How can one binder cover a greasy patch and a cluster of charges at once? That was the problem posed by this site on a PadR family transcriptional regulator from Microbacterium, where helices bearing aromatic and aliphatic side chains lay beside strands rich in arginine. The binder was a nanobody, numbered here sequentially along its chain. All structures and outcomes were computed predictions, with nothing measured.

The target sequence: MRVAHTRLSGWPCGSRRDATEDLLRVGIFSLIRICPLFRVDVMKTPSPLQFTLLTALTGRTLHGYALVEEVSTLTGQRPGVATVYAALEKLLALGWIAQTQDEIVGGRLRRYYAISETGLHVLDLEAKALAQRARRAQFKLQQVRTAGAQA

The starting nanobody: EVQLLESGGGLVQPGGSLRLSCAASGRTSSIYIMGWFRQAPGKGREFVATIRKSGGVPYYGDSVKGRFTISRDNSKNTAYLQMNSLRAEDTAVYYCAANRNPWDDVMDESDVDYWGQGTQVTVSS

Folding the sequences together gives this model.
Amino acid sequence: MRVAHTRLSGWPCGSRRDATEDLLRVGIFSLIRICPLFRVDVMKTPSPLQFTLLTALTGRTLHGYALVEEVSTLTGQRPGVATVYAALEKLLALGWIAQTQDEIVGGRLRRYYAISETGLHVLDLEAKALAQRARRAQFKLQQVRTAGAQA
Amino acid sequence: EVQLLESGGGLVQPGGSLRLSCAASGRTSSIYIMGWFRQAPGKGREFVATIRKSGGVPYYGDSVKGRFTISRDNSKNTAYLQMNSLRAEDTAVYYCAANRNPWDDVMDESDVDYWGQGTQVTVSS
């Protein structure tokens, strides 16, 4: 239920001096849901690898080796296993993904990953921000091309 | 190079409890999976339990589920096996196992990267 909308209000929430007292007075559940500044300030921007992993896990449950392959497909470069493992551990700690039901494959117990509601929200916000940055850059490039062509 | 050293084995009566420890030393940062196997006289090694470095739900062999608990202290690079409600059929040499595979827990002895020397557990009736 983290807010994904464009309206950010730092005005009322920015006046609080004690985050611990604030959590006790309104409950952490209420602060997460109704304070836009708290929601925005708690959310970290995903790294490029984190973004790619969240994308790969959208609509799918994958195990770690499949995620290595998916990152390779999405980026054109095969990542190291240790690099993907470390990124997945960070995503788990952030609560942006979760581990799901285990499966036995080839005599091995495999553990799968799935994106959480928080992870979907984080991915959506960053994807929208990247699209907007891309549109603005393209607009600026078109202005230069138009000016140069009429010179 | 990783070395695994088990301790805590011994003689115990049926229904009793023991706690095994497995201390890892050396290049322990490459160890993602720790676990336990056992070998009864005249039998092959049997999977007992496995646990990942970052936590998650441990996994147990069917014969020990509900009676044994595996845990891990990453600050000490040590895995533990708490064995409760011991039975005569639990008599075996218990081996600590470790693996460099970050995601797939090892349930087949052929995929174990490092073994301990084993500790004897004897449950005498």

In the starting model, the binder's CDR3 reached both the helices and the strands, with CDR1 and CDR2 alongside. Each mutant was built on, and compared with, the best design so far, which I call the template.

After R52K/V57F in CDR2, the binder was predicted to lose affinity. Its R52 had lain against target R111 despite their like charges, while V57 had no steady contact. The mutant could not be placed reliably, so the cause stayed open.

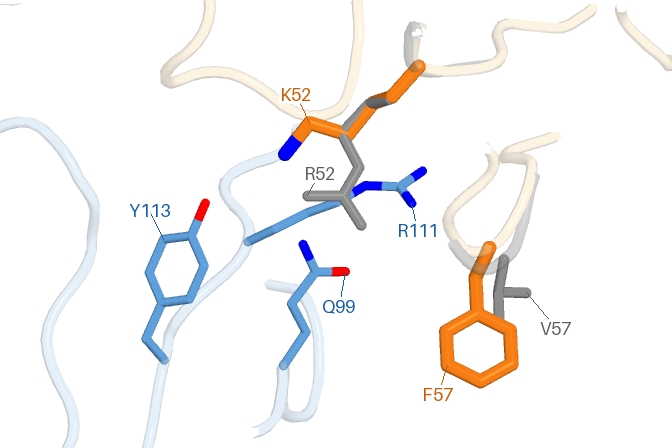
R52K/V57F overlaid on the template's pose near target Q99, R111 and Y113, with old side chains gray, new ones orange and target residues blue. The close-ups each come from a single predicted structure, whose polar contacts are dashed; only those that persist from model to model count as bonds in the text.

W103Y/D105A in CDR3 gave what was likely a far poorer binder. W103 had nestled among target G64, Y65, V68, V81, V84, Y85 and L88 and hydrogen-bonded to Y113, while binder D105 paired backbones with target L109. No dependable pose emerged, but tyrosine may have brought an unwelcome hydroxyl into that greasy pocket.

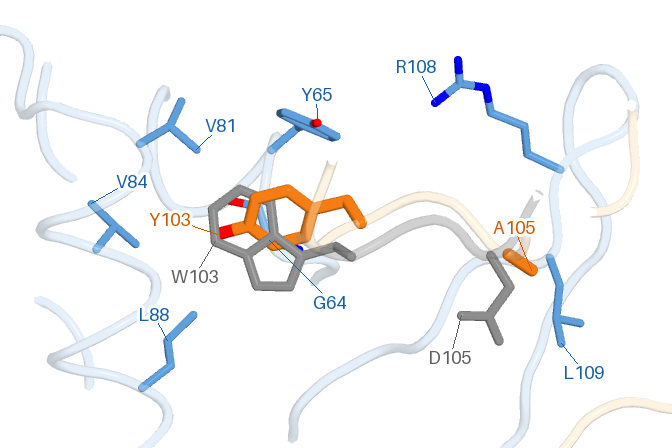
W103Y/D105A overlaid on the template's pose, with target Y65, V81, L88 and L109.

For predicted binding, Y59G/N101Y was very harmful. Binder Y59 had rested on target L109, and N101 had hydrogen-bonded to target Y65. With the pose uncertain, I could only infer that deleting one ring cost packing, or that adding another crowded a polar contact.

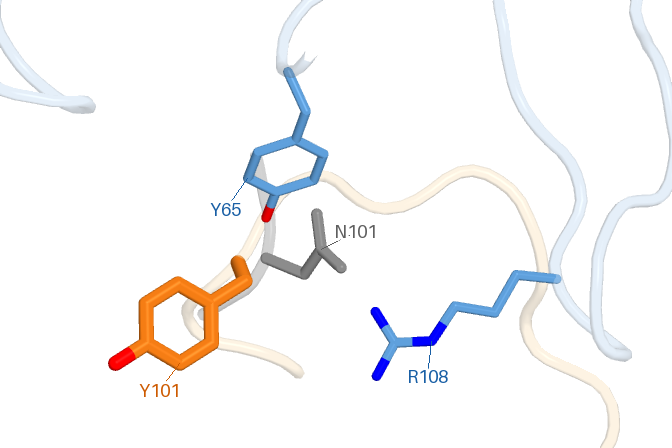
N101Y overlaid on the template's pose, with target Y65 and R108.

The P58E/Y59F form performed worse than the template in the model and had no trustworthy pose. Binder P58 had made no steady contact, and phenylalanine preserved the ring that met target L109. The old contacts offered little explanation, though losing proline could have loosened CDR2.

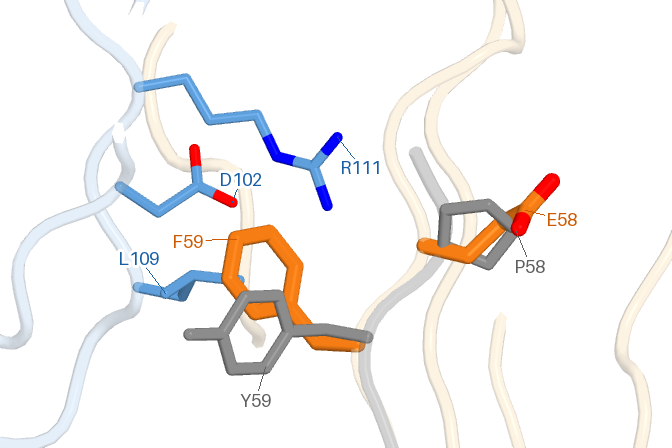
P58E/Y59F overlaid on the template's pose, with target D102, L109 and R111.

Given Y32H/K53H, the model expected greatly diminished binding. Both binder residues had faced target Y85, Y32 in CDR1 leaning on it and K53 only grazing it. The smaller, more polar ring at 32 may have been a weaker partner, but no reliable pose was available to check.

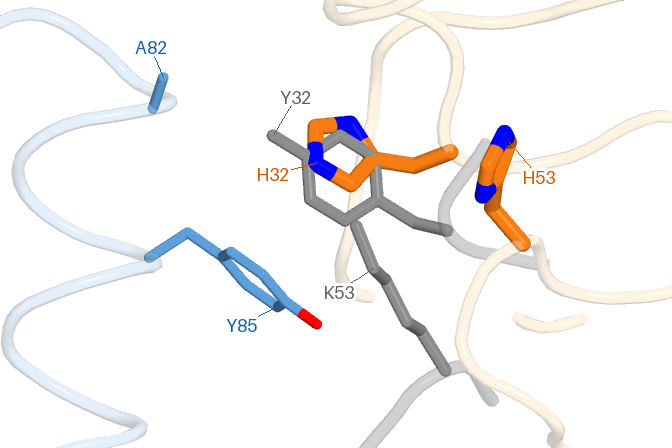
Y32H/K53H with target A82 and Y85.

Between D104N/D105N and the template, the predicted advantage went to the template. Binder D104 had formed a salt bridge with target R110, whereas D105 used its backbone to bond to target L109. Although the new pose was unresolved, neutralizing 104 seemed the likelier cost, since an amide cannot replace an ion pair.

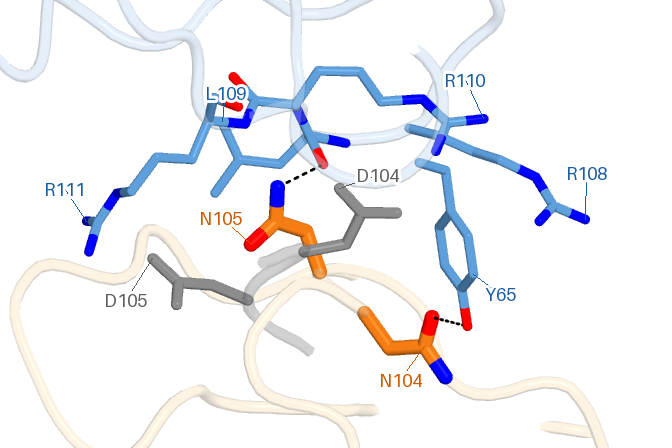
D104N/D105N with target R108, L109, R110 and R111.

After G56H/V57T/W103I, computed affinity fell sharply and the pose became uncertain. Binder G56 and V57 had scarcely engaged the target, so suspicion fell on 103, where a short, branched isoleucine would probably underfill the pocket.

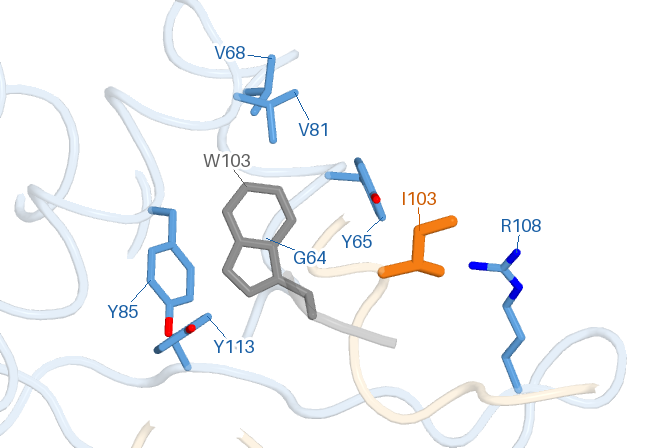
W103I overlaid on the template's pose, with target Y65, V68, V81, Y85 and Y113.

G55R/N101D gave what was likely a better binder, and it became the template. Binder D101 kept the hydrogen bond to target Y65 and added a salt bridge to target R108, as one might expect from an acid shaped like asparagine. Binder R55 reached target L92, where glycine had only brushed target R111. Either substitution could have contributed.

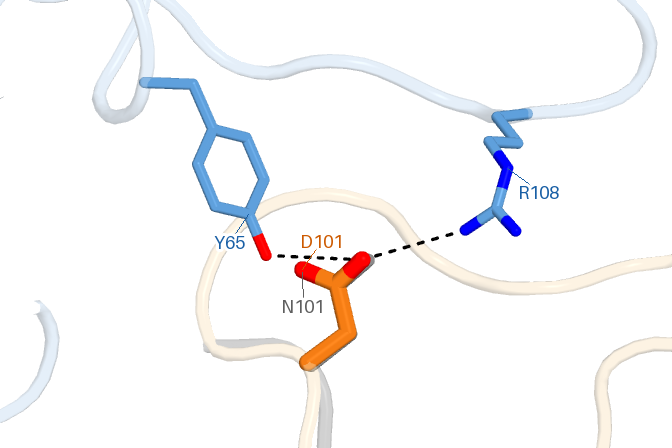
N101D with target Y65 and R108.

For modelled binding, R52D/R55G/W103F was severely harmful, leaving no convincing pose. It removed the binder's R52, which in this template hydrogen-bonded to the backbone of target L109, gave up the contact with target L92 and shrank the ring in the pocket. I could not apportion the blame from this mutant alone.

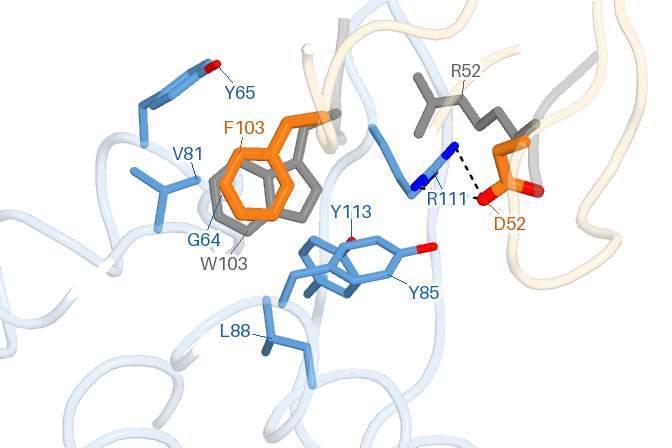
R52D/W103F with target Y65, Y85, L88, R111 and Y113.

The W103F/M107L form performed better than the template in the model and replaced it. Binder F103 gave up the hydrogen bond to target Y113 but still touched G64, Y65, V81, Y85 and L88. Binder L107 added packing on target L109, and the backbones of binder 107 and 108 bonded to target G107. Phenylalanine thus appeared adequate for the pocket, pointing to the lost arginines as the previous mutant's trouble.

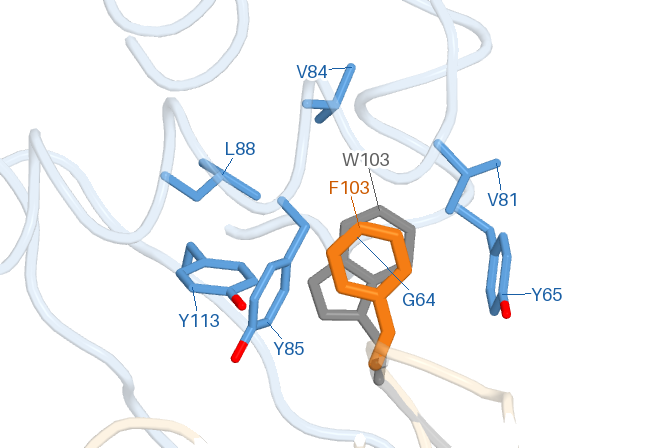
W103F with target G64, Y65, V81, V84, Y85, L88 and Y113.

Given D104E/D111W, the model expected essentially unaltered binding, and the template stayed. The longer binder E104 bridged both target R108 and R110. Binder W111 surrendered its salt bridge to target R108, packing against it instead and bonding to the backbone of target G106. Gains and losses may have cancelled.

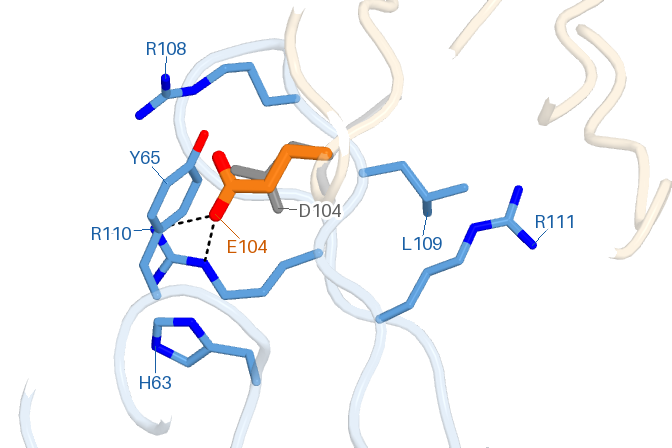
D104E with target Y65, R108 and R110.

Between D101Q/L107F and the template, the prediction strongly favored the template. Binder Q101 still hydrogen-bonded to target Y65 but could not keep the salt bridge to R108. Binder F107 lost target I104 and G107, and both backbone bonds to G107 disappeared, suggesting that the ring fitted this loop less well than leucine.

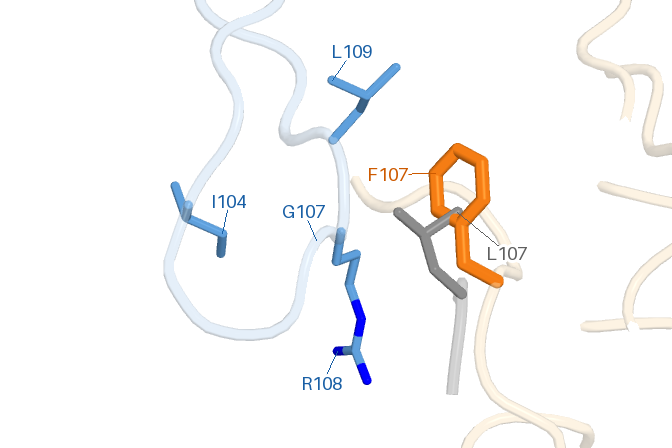
L107F with target I104, G107, R108 and L109.

After S54K/D105V/D111E, the binder showed a predicted gain in affinity, and all three substitutions were carried forward. Binder V105 gave up a salt bridge to target R111 but kept its backbone pairing and packing with L109, a natural role for a strand-favoring residue. Binder E111 kept the bridge to target R108, and K54 lay against target E89, where serine had hydrogen-bonded. Elsewhere, binder R52 and R55 gained salt bridges to target D102 and E89, respectively, though binder L107 lost some contacts. Better charge matching along CDR2 was a plausible explanation.

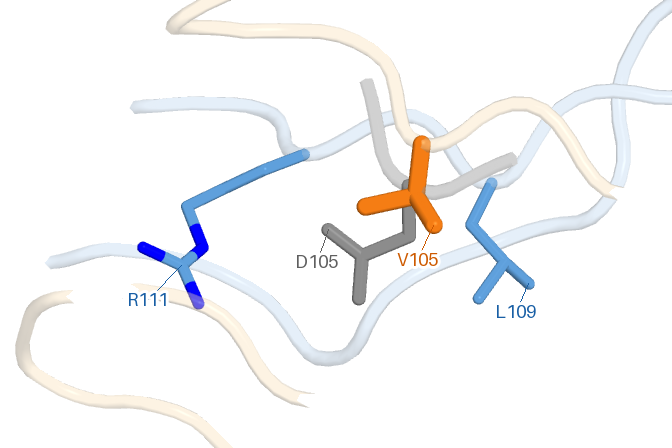
D105V with target L109 and R111.

R52Y/D104L gave what was likely a much poorer binder. Its Y52 still touched target R111 but lost the bridge to target D102, and its L104 touched target R108 but lost the bridge to R110. The bridge from binder D101 to target R108 went too. Packing apparently could not stand in for these ion pairs.

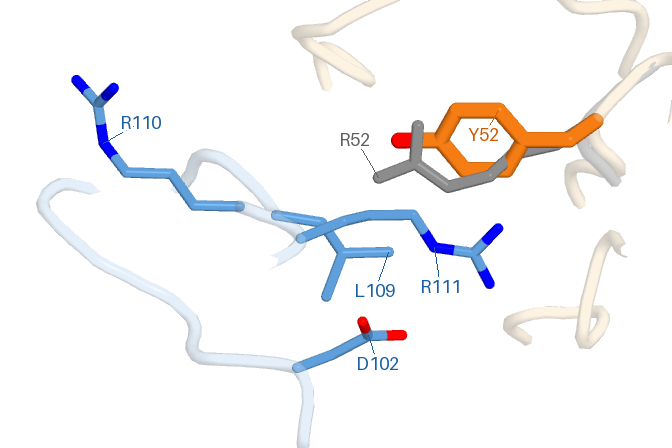
R52Y with target D102, L109, R110 and R111.

For predicted binding, P102Y/D104Q was very damaging. Binder P102 had sat against target V81 and Y85, right beside the pocket residue. No secure pose was found, but tyrosine may have disturbed the loop's shape, while glutamine again removed the charge facing target R110.

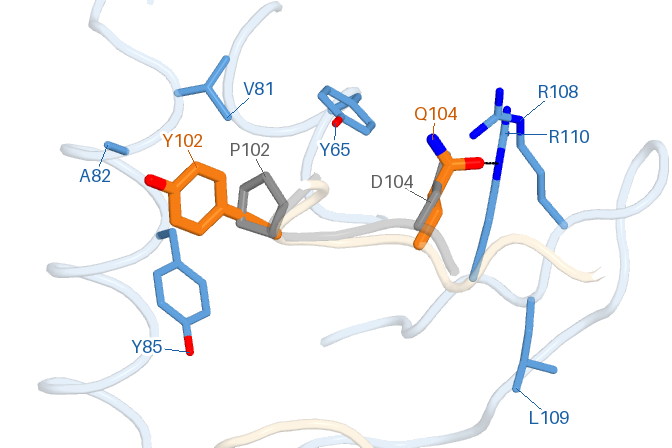
P102Y/D104Q with target Y65, V81, Y85, R108 and R110.

The R55A/Y59H/P102S form performed far worse than the template in the model. Binder A55 lost all of arginine's contacts, including those with target E89, L92 and Q99, while H59 still touched target L109. Binder S102 traded packing on target V81 and Y85 for hydrogen bonds to Y65 and R108, and binder D101 lost its hold on those same two residues. Proline may have been keeping its neighbor in position.

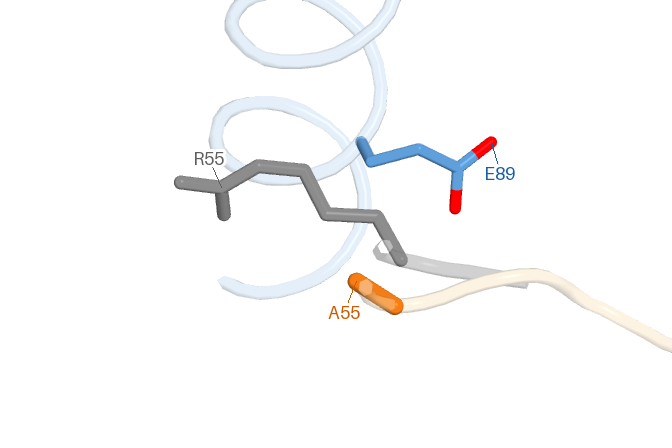
R55A with target E89, the old binder overlaid on the new pose.

Given I33A in CDR1, the model expected improved binding, and the substitution was kept. Neither side chain touched the target steadily, yet binder Y59 gained contact with target I104, and binder L107 regained target I104 and R108. The effect was presumably indirect, with the smaller residue letting nearby loops settle.

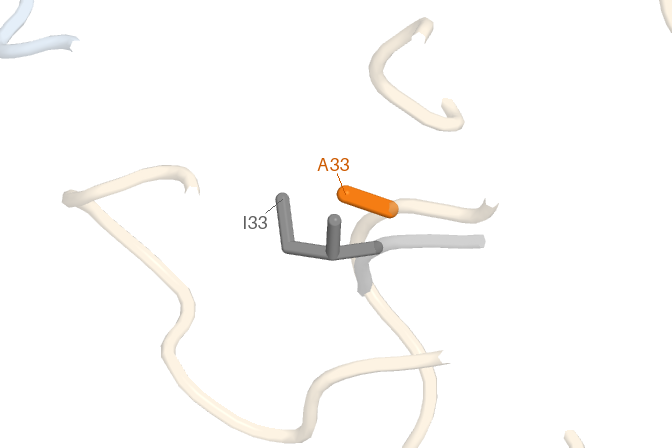
I33A, with no target residue close enough to be drawn.

That mutant was the best overall, with a confidently modelled interface and predicted binding far better than the start. It carried I33A/S54K/G55R/N101D/W103F/D105V/M107L/D111E.

The final sequence: EVQLLESGGGLVQPGGSLRLSCAASGRTSSIYAMGWFRQAPGKGREFVATIRKKRGVPYYGDSVKGRFTISRDNSKNTAYLQMNSLRAEDTAVYYCAANRDPFDVVLDESEVDYWGQGTQVTVSS

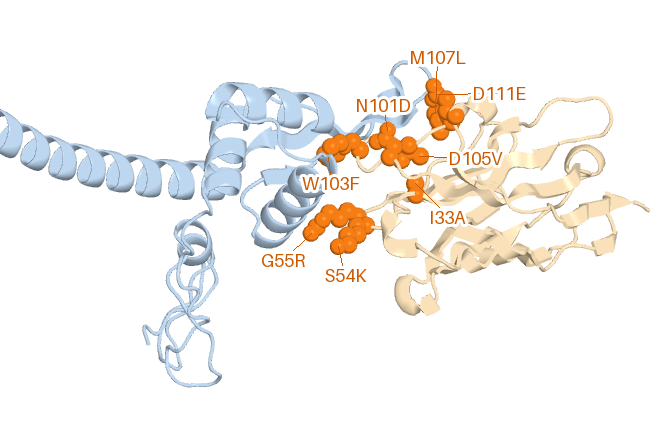
The final complex, with the target pale blue, the binder pale orange and side chains that differ from the start as orange spheres.

So what did this target want? The predictions favored phenylalanine or tryptophan at binder 103 in the helical pocket, with proline at 102 and tyrosine at 32 against target Y85. They favored acids at binder 101 and 104 facing target R108 and R110, while the acid at 111 seemed more negotiable. Along the target's strand and loop, the best design used aliphatic residues at binder 105 and 107, backbone pairing, and tyrosine at 59. Arginines at binder 52 and 55 met target D102 and E89, and a small residue at 33 helped from behind the interface.

The predictions argued against neutralizing binder 104, replacing those arginines or P102, putting tyrosine or isoleucine at 103, or placing an aromatic ring at 101 or 107. Because only I33A was tested alone, the other preferences remained inferences from combinations.